The target is a Mutator family transposase from Streptococcus, possibly just one domain of it.

Target sequence: MTDGFKGLEQIISQAYSLAKPQRCLIYISRNLASKVKRADRAVILEQFKTIYRAENLEMAVQALEDFIAEWKPKYRKVWRILIIF

Starting binder sequence: MLEEFRKRAKAMEEEAERQEGKAKREALMDLYDMYFDESYNSKLSPEEKRELKAEYRSTLRKIAALQ

Here is the predicted structure of the unmutated complex.
Amino acid sequence: MTDGFKGLEQIISQAYSLAKPQRCLIYISRNLASKVKRADRAVILEQFKTIYRAENLEMAVQALEDFIAEWKPKYRKVWRILIIF
Amino acid sequence: MLEEFRKRAKAMEEEAERQEGKAKREALMDLYDMYFDESYNSKLSPEEKRELKAEYRSTLRKIAALQ
Repeated sequence: MTDGFKGLEQIISQAYSLAKPQRCLIYISRNLASKVKRADRAVILEQFKTIYRAENLEMAVQALEDFIAEWKPKYRKVWRILIIF
Repeated sequence: MLEEFRKRAKAMEEEAERQEGKAKREALMDLYDMYFDESYNSKLSPEEKRELKAEYRSTLRKIAALQ
């Protein structure tokens, strides 16, 4: 655990989710992985990273929309995991 | 056709505004699904799709604000 990690967490929270701490991102990632087939796990988790690594809210919203467009046809409700937690 | 969709979406938004907390968040997620799905309707013009995109983006910001 480092102090520099706290500063990065704050930036990510402002860019994607102002109320989502680092441990919430871990729980979201595990929940996503548990809801999809093994073949899709790496791809969906990498795409989730683009959301919380976005530099600002507008980019985070766009990344979330891209995520939903990609996965909704195959996993109808998976995107809600990103919001509820 | 879009007019009927907008009436249904407005009714759902009004229902969401009557709710608080978790129930409001869930209703707004249902509204987001409505707008997002309709934005992929091939019968709509590009302008109509852009309008629906603006609506689901606004809805998403409302959902994020409840977090």

Every structure and binding effect described here is computed, and none has been measured.

## Mutant 1: positions 30, 61, 64 and 67

Problem: What happens when the starting binder takes asparagine in place of Asp30, tyrosine in place of Arg61, leucine in place of Ala64 and asparagine in place of Gln67?

Solution: The combination is predicted to be highly advantageous, and it becomes the incumbent, the best design so far. In the binder's third helix, position 61 trades a salt bridge to target Glu58 for contact with target Leu8, Leu57 and Val61. Leu64 reaches target Leu8 and Phe85, where alanine had no lasting partner. Position 30 gives up a salt bridge to target Arg80, and loop position 67 a hydrogen bond to the backbone of target Ile83. The binder also shifts. Covering more nonpolar surface plausibly outweighs the lost polar bonds, though no single substitution can be credited.

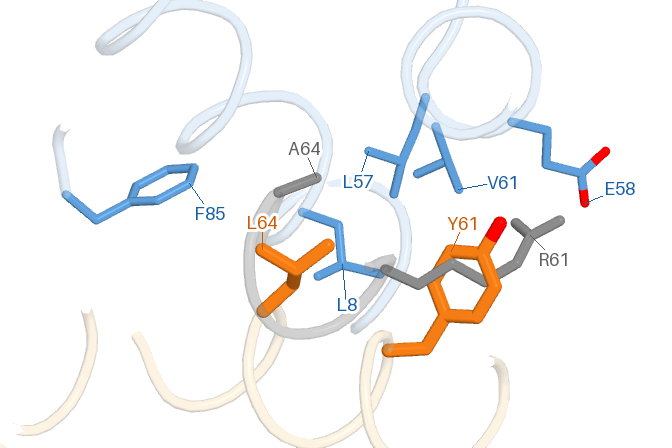
Tyrosine in place of Arg61 and leucine in place of Ala64 near target Leu8, Leu57, Glu58, Val61 and Phe85, with old side chains gray, new ones orange and target residues blue. Only one of the repeated predictions is pictured each time, with dashes for its possible hydrogen bonds; the discussion ignores those that don't recur across predictions.

## Mutant 2: positions 53 and 61

Problem: How does the incumbent fare with tyrosine in place of Lys53 and methionine in place of Tyr61, both in the third helix?

Solution: Binding is predicted to weaken sharply, and no reliable complex emerges. Lys53 only grazes target Gln62 and Glu65, whereas Tyr61 covers a nonpolar patch. Flexible methionine may be a poor stand-in for a flat ring, but either substitution could be responsible.

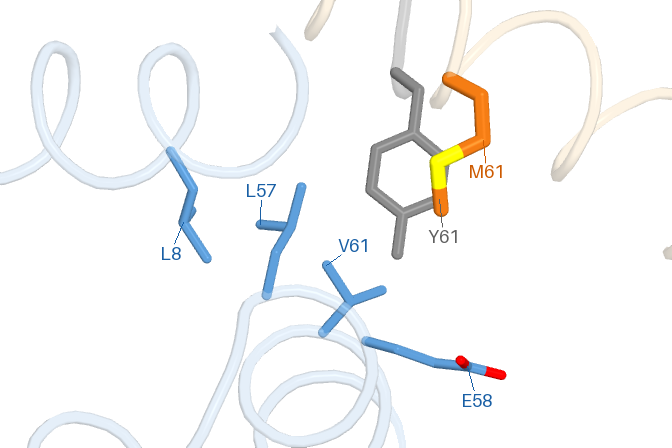
Methionine in place of Tyr61, with target Leu8, Leu57, Glu58 and Val61.

## Mutant 3: positions 36, 37, 61 and 64

Problem: What follows from leucine in place of Phe36, glutamine in place of Asp37, aspartate in place of Tyr61 and phenylalanine in place of Leu64?

Solution: This mutant is computed to be very unfavorable, and its placement is uncertain. In the incumbent's second helix, Phe36 lies against target Glu65, Ile68, Ala69 and Lys72, while Asp37 pairs with that lysine. The mutant shrinks the first and neutralizes the second, and also brings charge and bulk to nonpolar sites in the third helix. Any of these could contribute.

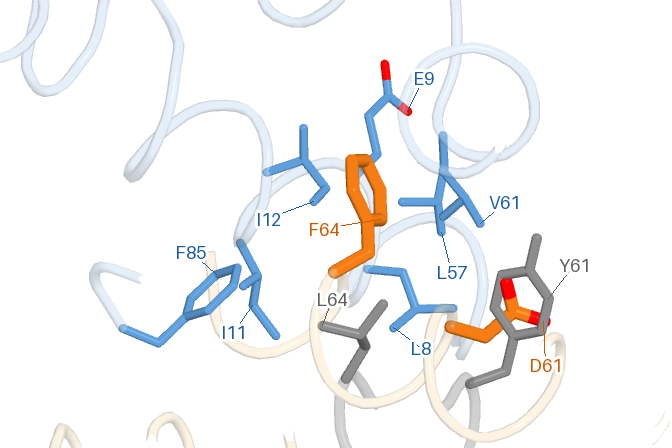
Aspartate in place of Tyr61 and phenylalanine in place of Leu64, overlaid on the incumbent's pose near target Leu8, Ile12, Leu57, Val61 and Phe85.

## Mutant 4: position 33

Problem: What does isoleucine in place of Asp33 do in the binder's second helix?

Solution: It is predicted to be severely damaging. Asp33 forms salt bridges with target Lys72 and Arg80 and rests against Trp79, while the mutant finds no dependable binding position. Isoleucine might suit a neighboring tryptophan, but it cannot balance positive charge, which is the likely cause.

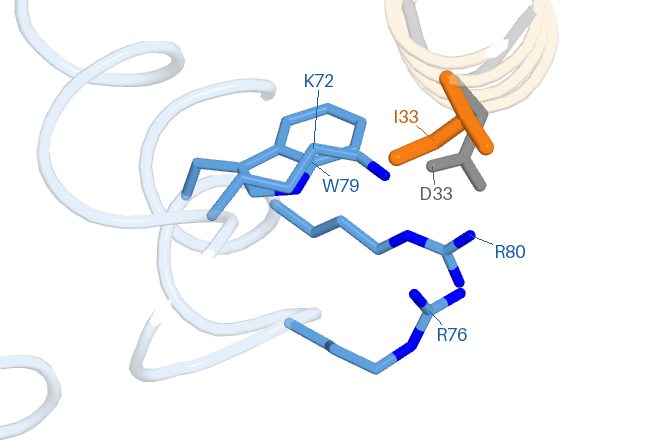
Isoleucine in place of Asp33, overlaid on the incumbent's pose beside target Lys72, Arg76, Trp79 and Arg80.

## Mutant 5: position 61

Problem: How does the binder respond to proline in place of Tyr61?

Solution: The computed effect is strongly unfavorable. Tyrosine spans target Leu8, Leu57 and Val61, but proline only brushes Val61. The binder moves, gaining polar bonds to target Arg80 and Trp79 while losing those from its Arg25 to the target backbone. Proline lacks the backbone hydrogen a helix needs, so distortion may add to the lost coverage.

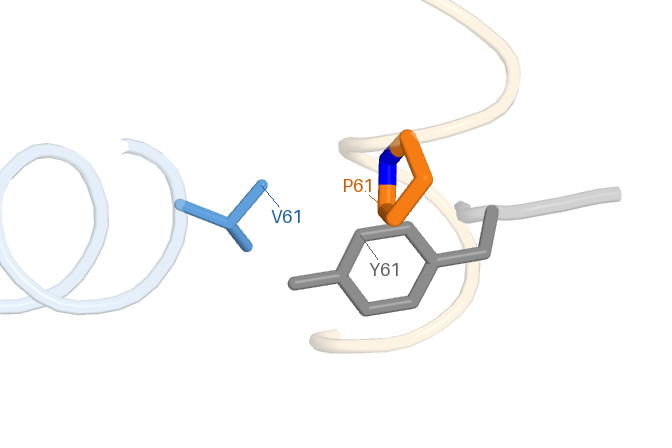
Proline in place of Tyr61 beside target Val61, with the old binder overlaid on the new pose.

## Mutant 6: positions 33 and 40

Problem: What comes of valine in place of Asp33 together with leucine in place of Tyr40, both in the second helix?

Solution: The pair is predicted to weaken binding greatly, leaving no trustworthy arrangement. Tyr40 only skims target Ala69, Lys72 and Pro73. Valine, like isoleucine, cannot keep the salt bridges of Asp33, making it the stronger suspect, although the two effects are not separated.

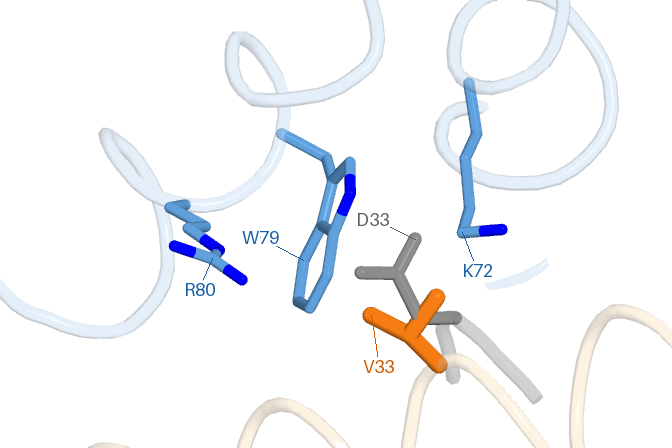
Valine in place of Asp33, with target Lys72, Trp79 and Arg80.

## Mutant 7: positions 25, 33, 61 and 67

Problem: Consider valine in place of Arg25, methionine in place of Asp33, isoleucine in place of Tyr61 and phenylalanine in place of Asn67. What is their joint effect?

Solution: Together they are predicted to be very damaging, and the complex cannot be modelled with confidence. Binder Arg25, in the second helix, donates hydrogen bonds to the backbone of target Arg80 and Ile83, which valine's side chain cannot do. The charge at 33 and the ring at 61 also go, while Asn67 has no stable contact to lose. Added hydrophobicity apparently does not replace these matched interactions.

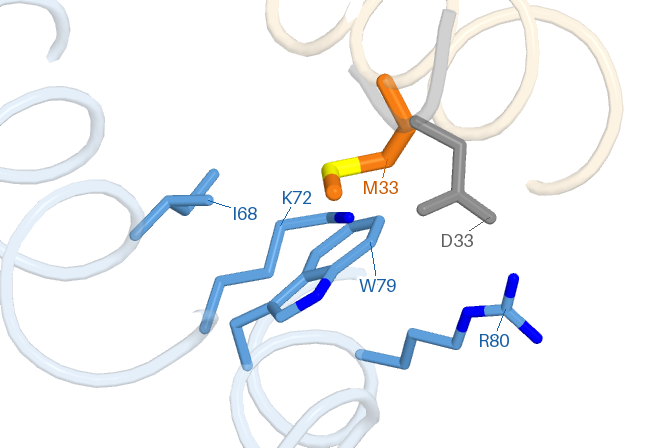
Methionine in place of Asp33, overlaid on the incumbent's pose near target Ile68, Lys72, Trp79 and Arg80.

## Mutant 8: position 29

Problem: What is the effect of serine in place of Met29, in the second helix?

Solution: It is computed to be unfavorable. Methionine nestles against target Trp79, Arg80 and Ile83. Serine still meets Trp79 and Arg80, and its backbone hydrogen-bonds to the latter, but it no longer reaches Ile83. As the binder shifts, its Leu28 also leaves target Ile83 and Phe85. A long nonpolar side chain seems to fill this site better.

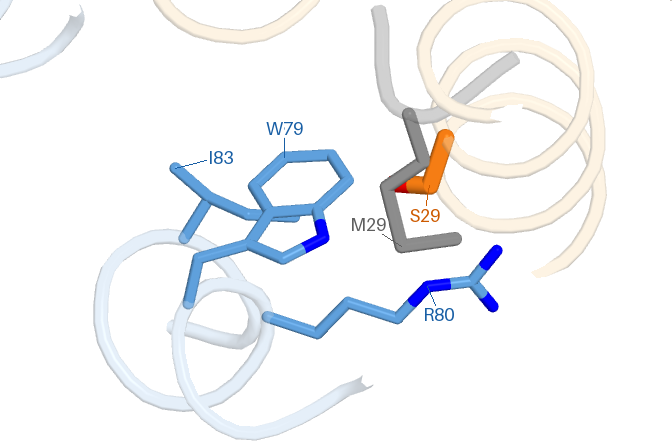
Serine in place of Met29, with target Trp79, Arg80 and Ile83.

## Mutant 9: position 64

Problem: How does tyrosine in place of the binder's Leu64 fare?

Solution: Predicted binding falls steeply, with no convincing docked structure. Leucine sits against target Leu8 and Phe85. A larger, rigid ring tipped with a hydroxyl may be hard to fit into such nonpolar surroundings.

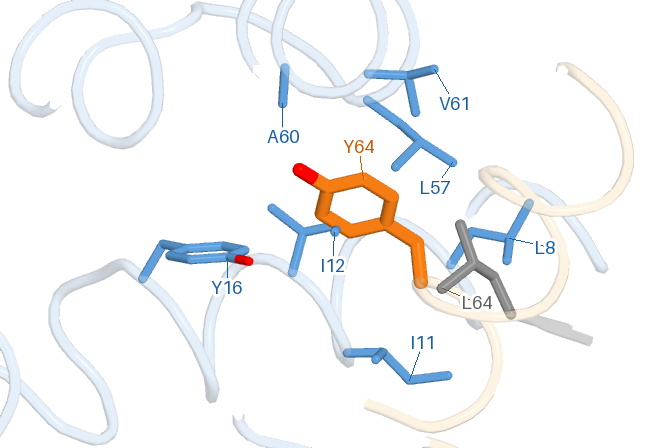
Tyrosine in place of Leu64, overlaid on the incumbent's pose near target Leu8, Ile11, Ile12, Tyr16 and Val61.

## Mutant 10: position 27

Problem: What changes with isoleucine in place of Ala27, in the second helix?

Solution: The substitution is predicted to strengthen binding, and this mutant becomes the incumbent. Neither side chain makes lasting contact with the target. Nearby, binder Arg25 exchanges a hydrogen bond to the backbone of target Arg80 for one to Ile84, Met29 gains contact with Ile84, and Leu28 leaves target Ile83 and Phe85. These contacts do not clearly explain the gain, which may be indirect.

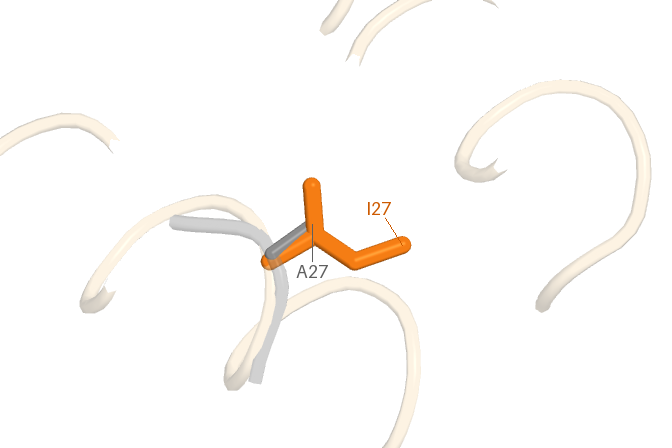
Isoleucine in place of Ala27, with no target residue close enough to draw.

## Mutant 11: positions 33, 56, 61 and 64

Problem: How does this incumbent respond to serine in place of Asp33, phenylalanine in place of Tyr56, phenylalanine in place of Tyr61 and valine in place of Leu64?

Solution: The set is computed to be highly unfavorable and yields no reliable placement. Serine is polar but lacks aspartate's charge. Phenylalanine lacks the hydroxyl that lets Tyr56, in the third helix, hydrogen-bond to target Glu65. Position 61 keeps a ring, while valine shortens a side chain that now touches target Ala15. Losing Asp33 could be enough, but nothing is isolated.

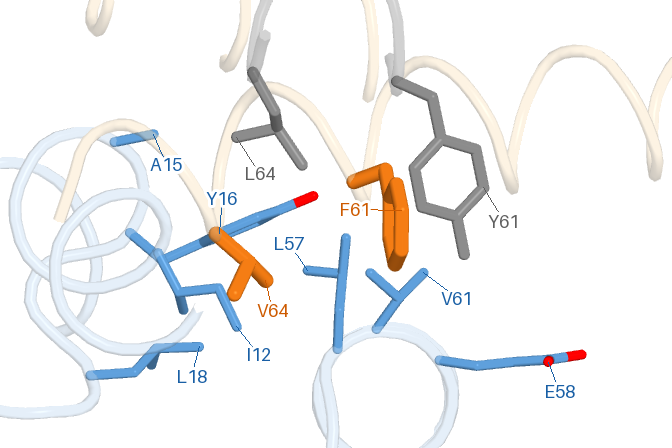
Phenylalanine in place of Tyr61 and valine in place of Leu64, overlaid on the incumbent's pose near target Ile12, Ala15, Leu57 and Val61.

## Mutant 12: position 36

Problem: What does leucine in place of Phe36 do on its own?

Solution: Even alone, it is predicted to be severely damaging, and the binding position becomes uncertain. Phenylalanine stretches across target Glu65, Ile68, Ala69 and Lys72. Leucine is also nonpolar, so the ring's breadth and flat shape probably matter.

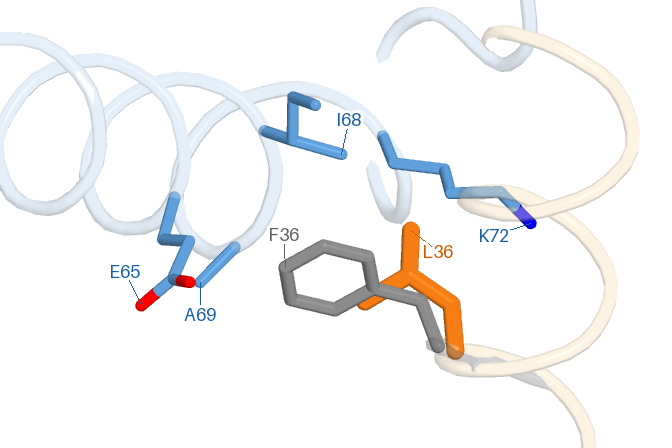
Leucine in place of Phe36, overlaid on the incumbent's pose beside target Glu65, Ile68, Ala69 and Lys72.

## Mutant 13: position 64

Problem: What results from histidine in place of the binder's Leu64?

Solution: It is predicted to weaken binding greatly. Histidine keeps leucine's contact with target Ala15, adds Tyr16 and Ile83, and hydrogen-bonds to Tyr16. However, the binder shifts and its Arg25 loses hold of target Ile83 and Ile84. The contacts alone do not explain so large a drop. As with tyrosine, a polar ring may be costly in this mostly nonpolar spot.

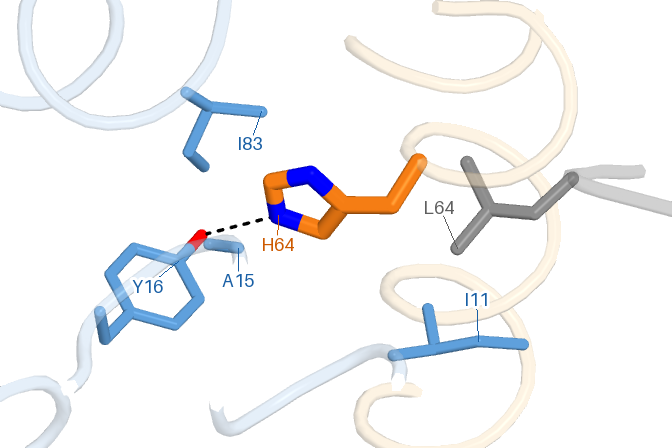
Histidine in place of Leu64 near target Ile11, Ala15, Tyr16 and Ile83, with the old binder overlaid on the new pose.

## Mutant 14: position 57

Problem: What happens with tyrosine in place of Arg57, in the third helix?

Solution: The change is computed to be very unfavorable, with no dependable model of the complex. Arginine hydrogen-bonds to target Gln62 and forms a salt bridge with Glu65. Tyrosine can donate a hydrogen bond but carries no positive charge, which this acidic site appears to favor.

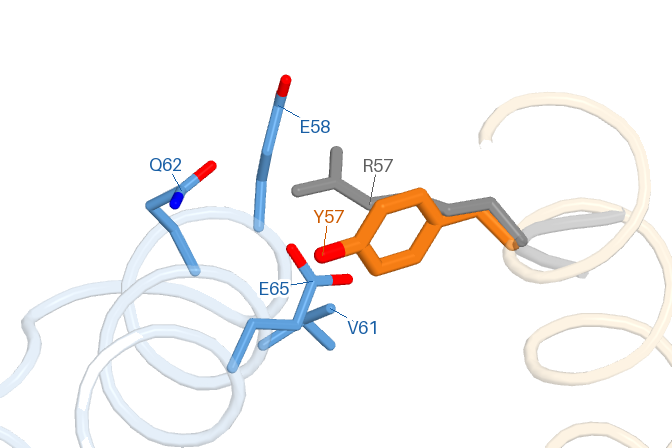
Tyrosine in place of Arg57, overlaid on the incumbent's pose near target Glu58, Val61, Gln62 and Glu65.

## Mutant 15: positions 7 and 56

Problem: What is the result of arginine in place of Lys7, in the first helix, with lysine in place of Tyr56?

Solution: The pair is predicted to be advantageous and gives a new incumbent. Position 7 stays clear of the target, while Lys56 replaces tyrosine's hydrogen bond to target Glu65 with a salt bridge. The binder shifts: its Tyr32 bonds to Glu65, its Glu26 and Asn30 engage target Arg80, and its Arg25 loses its bonds to the target backbone. The new Arg80 contacts also appear in the unfavorable mutants 5 and 13, so the added charge at 56 is the likelier explanation, though it is not tested alone.

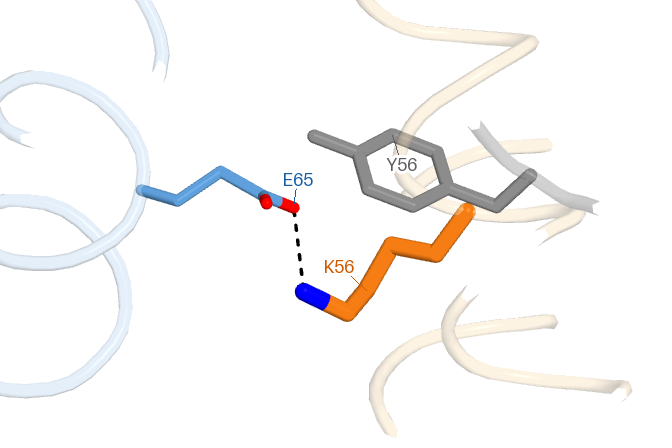
Lysine in place of Tyr56, with target Glu65.

## Mutant 16: positions 33 and 64

Problem: How does this incumbent fare with tyrosine in place of Asp33 and histidine in place of Leu64?

Solution: A large loss of binding is predicted, and the mutant cannot be placed reliably. Asp33 bridges target Lys72 and Arg80 and now hydrogen-bonds to Trp79, while binder Leu64 meets the target's own Leu64. Tyrosine removes the charge and histidine repeats an earlier unfavorable substitution, so both may contribute.

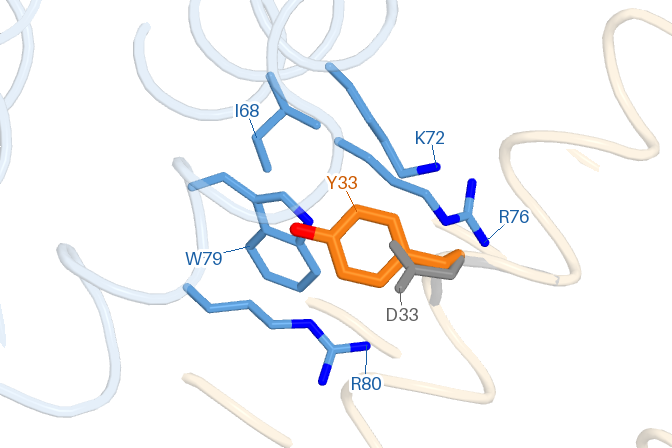
Tyrosine in place of Asp33, overlaid on the incumbent's pose near target Lys72, Arg76, Trp79 and Arg80.

## What the target wants

The best design overall is mutant 15, which also carries the substitutions of mutants 1 and 10. It is predicted to bind far better than the starting binder, through a confidently modelled interface.

Final binder sequence: MLEEFRRRAKAMEEEAERQEGKAKREILMNLYDMYFDESYNSKLSPEEKRELKAEKRSTLYKILALN

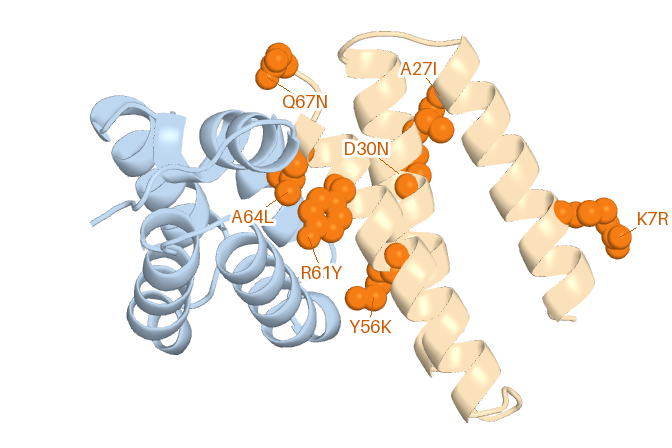
The whole final complex, with the target pale blue, the binder pale orange and side chains that differ from the start as orange spheres.

The predictions favor a binder that matches charge on both sides of a nonpolar stripe. The target's Lys72, Arg76 and Arg80 are met by acidic residues in the binder's second helix: Glu26, Asp37 and above all Asp33, whose every tested replacement comes with a large predicted loss. The target's Glu65 is met by positive charge from the third helix, supplied by Arg57 and Lys56.

For nonpolar contact, the predictions favor a long Met29 against target Trp79 and Ile83, an aromatic Phe36 over target Ile68 and Ala69, and leucine at binder position 64. Tyr61 over target Leu57 and Val61 belongs here too, although only proline is tested there alone. Binder Tyr32, Leu60 and Ile63 add further contact but are never varied.

The predictions argue against removing the charge at binder positions 33 and 57, shrinking the side chains at 29 and 36, placing proline at 61, or putting a polar ring at 64.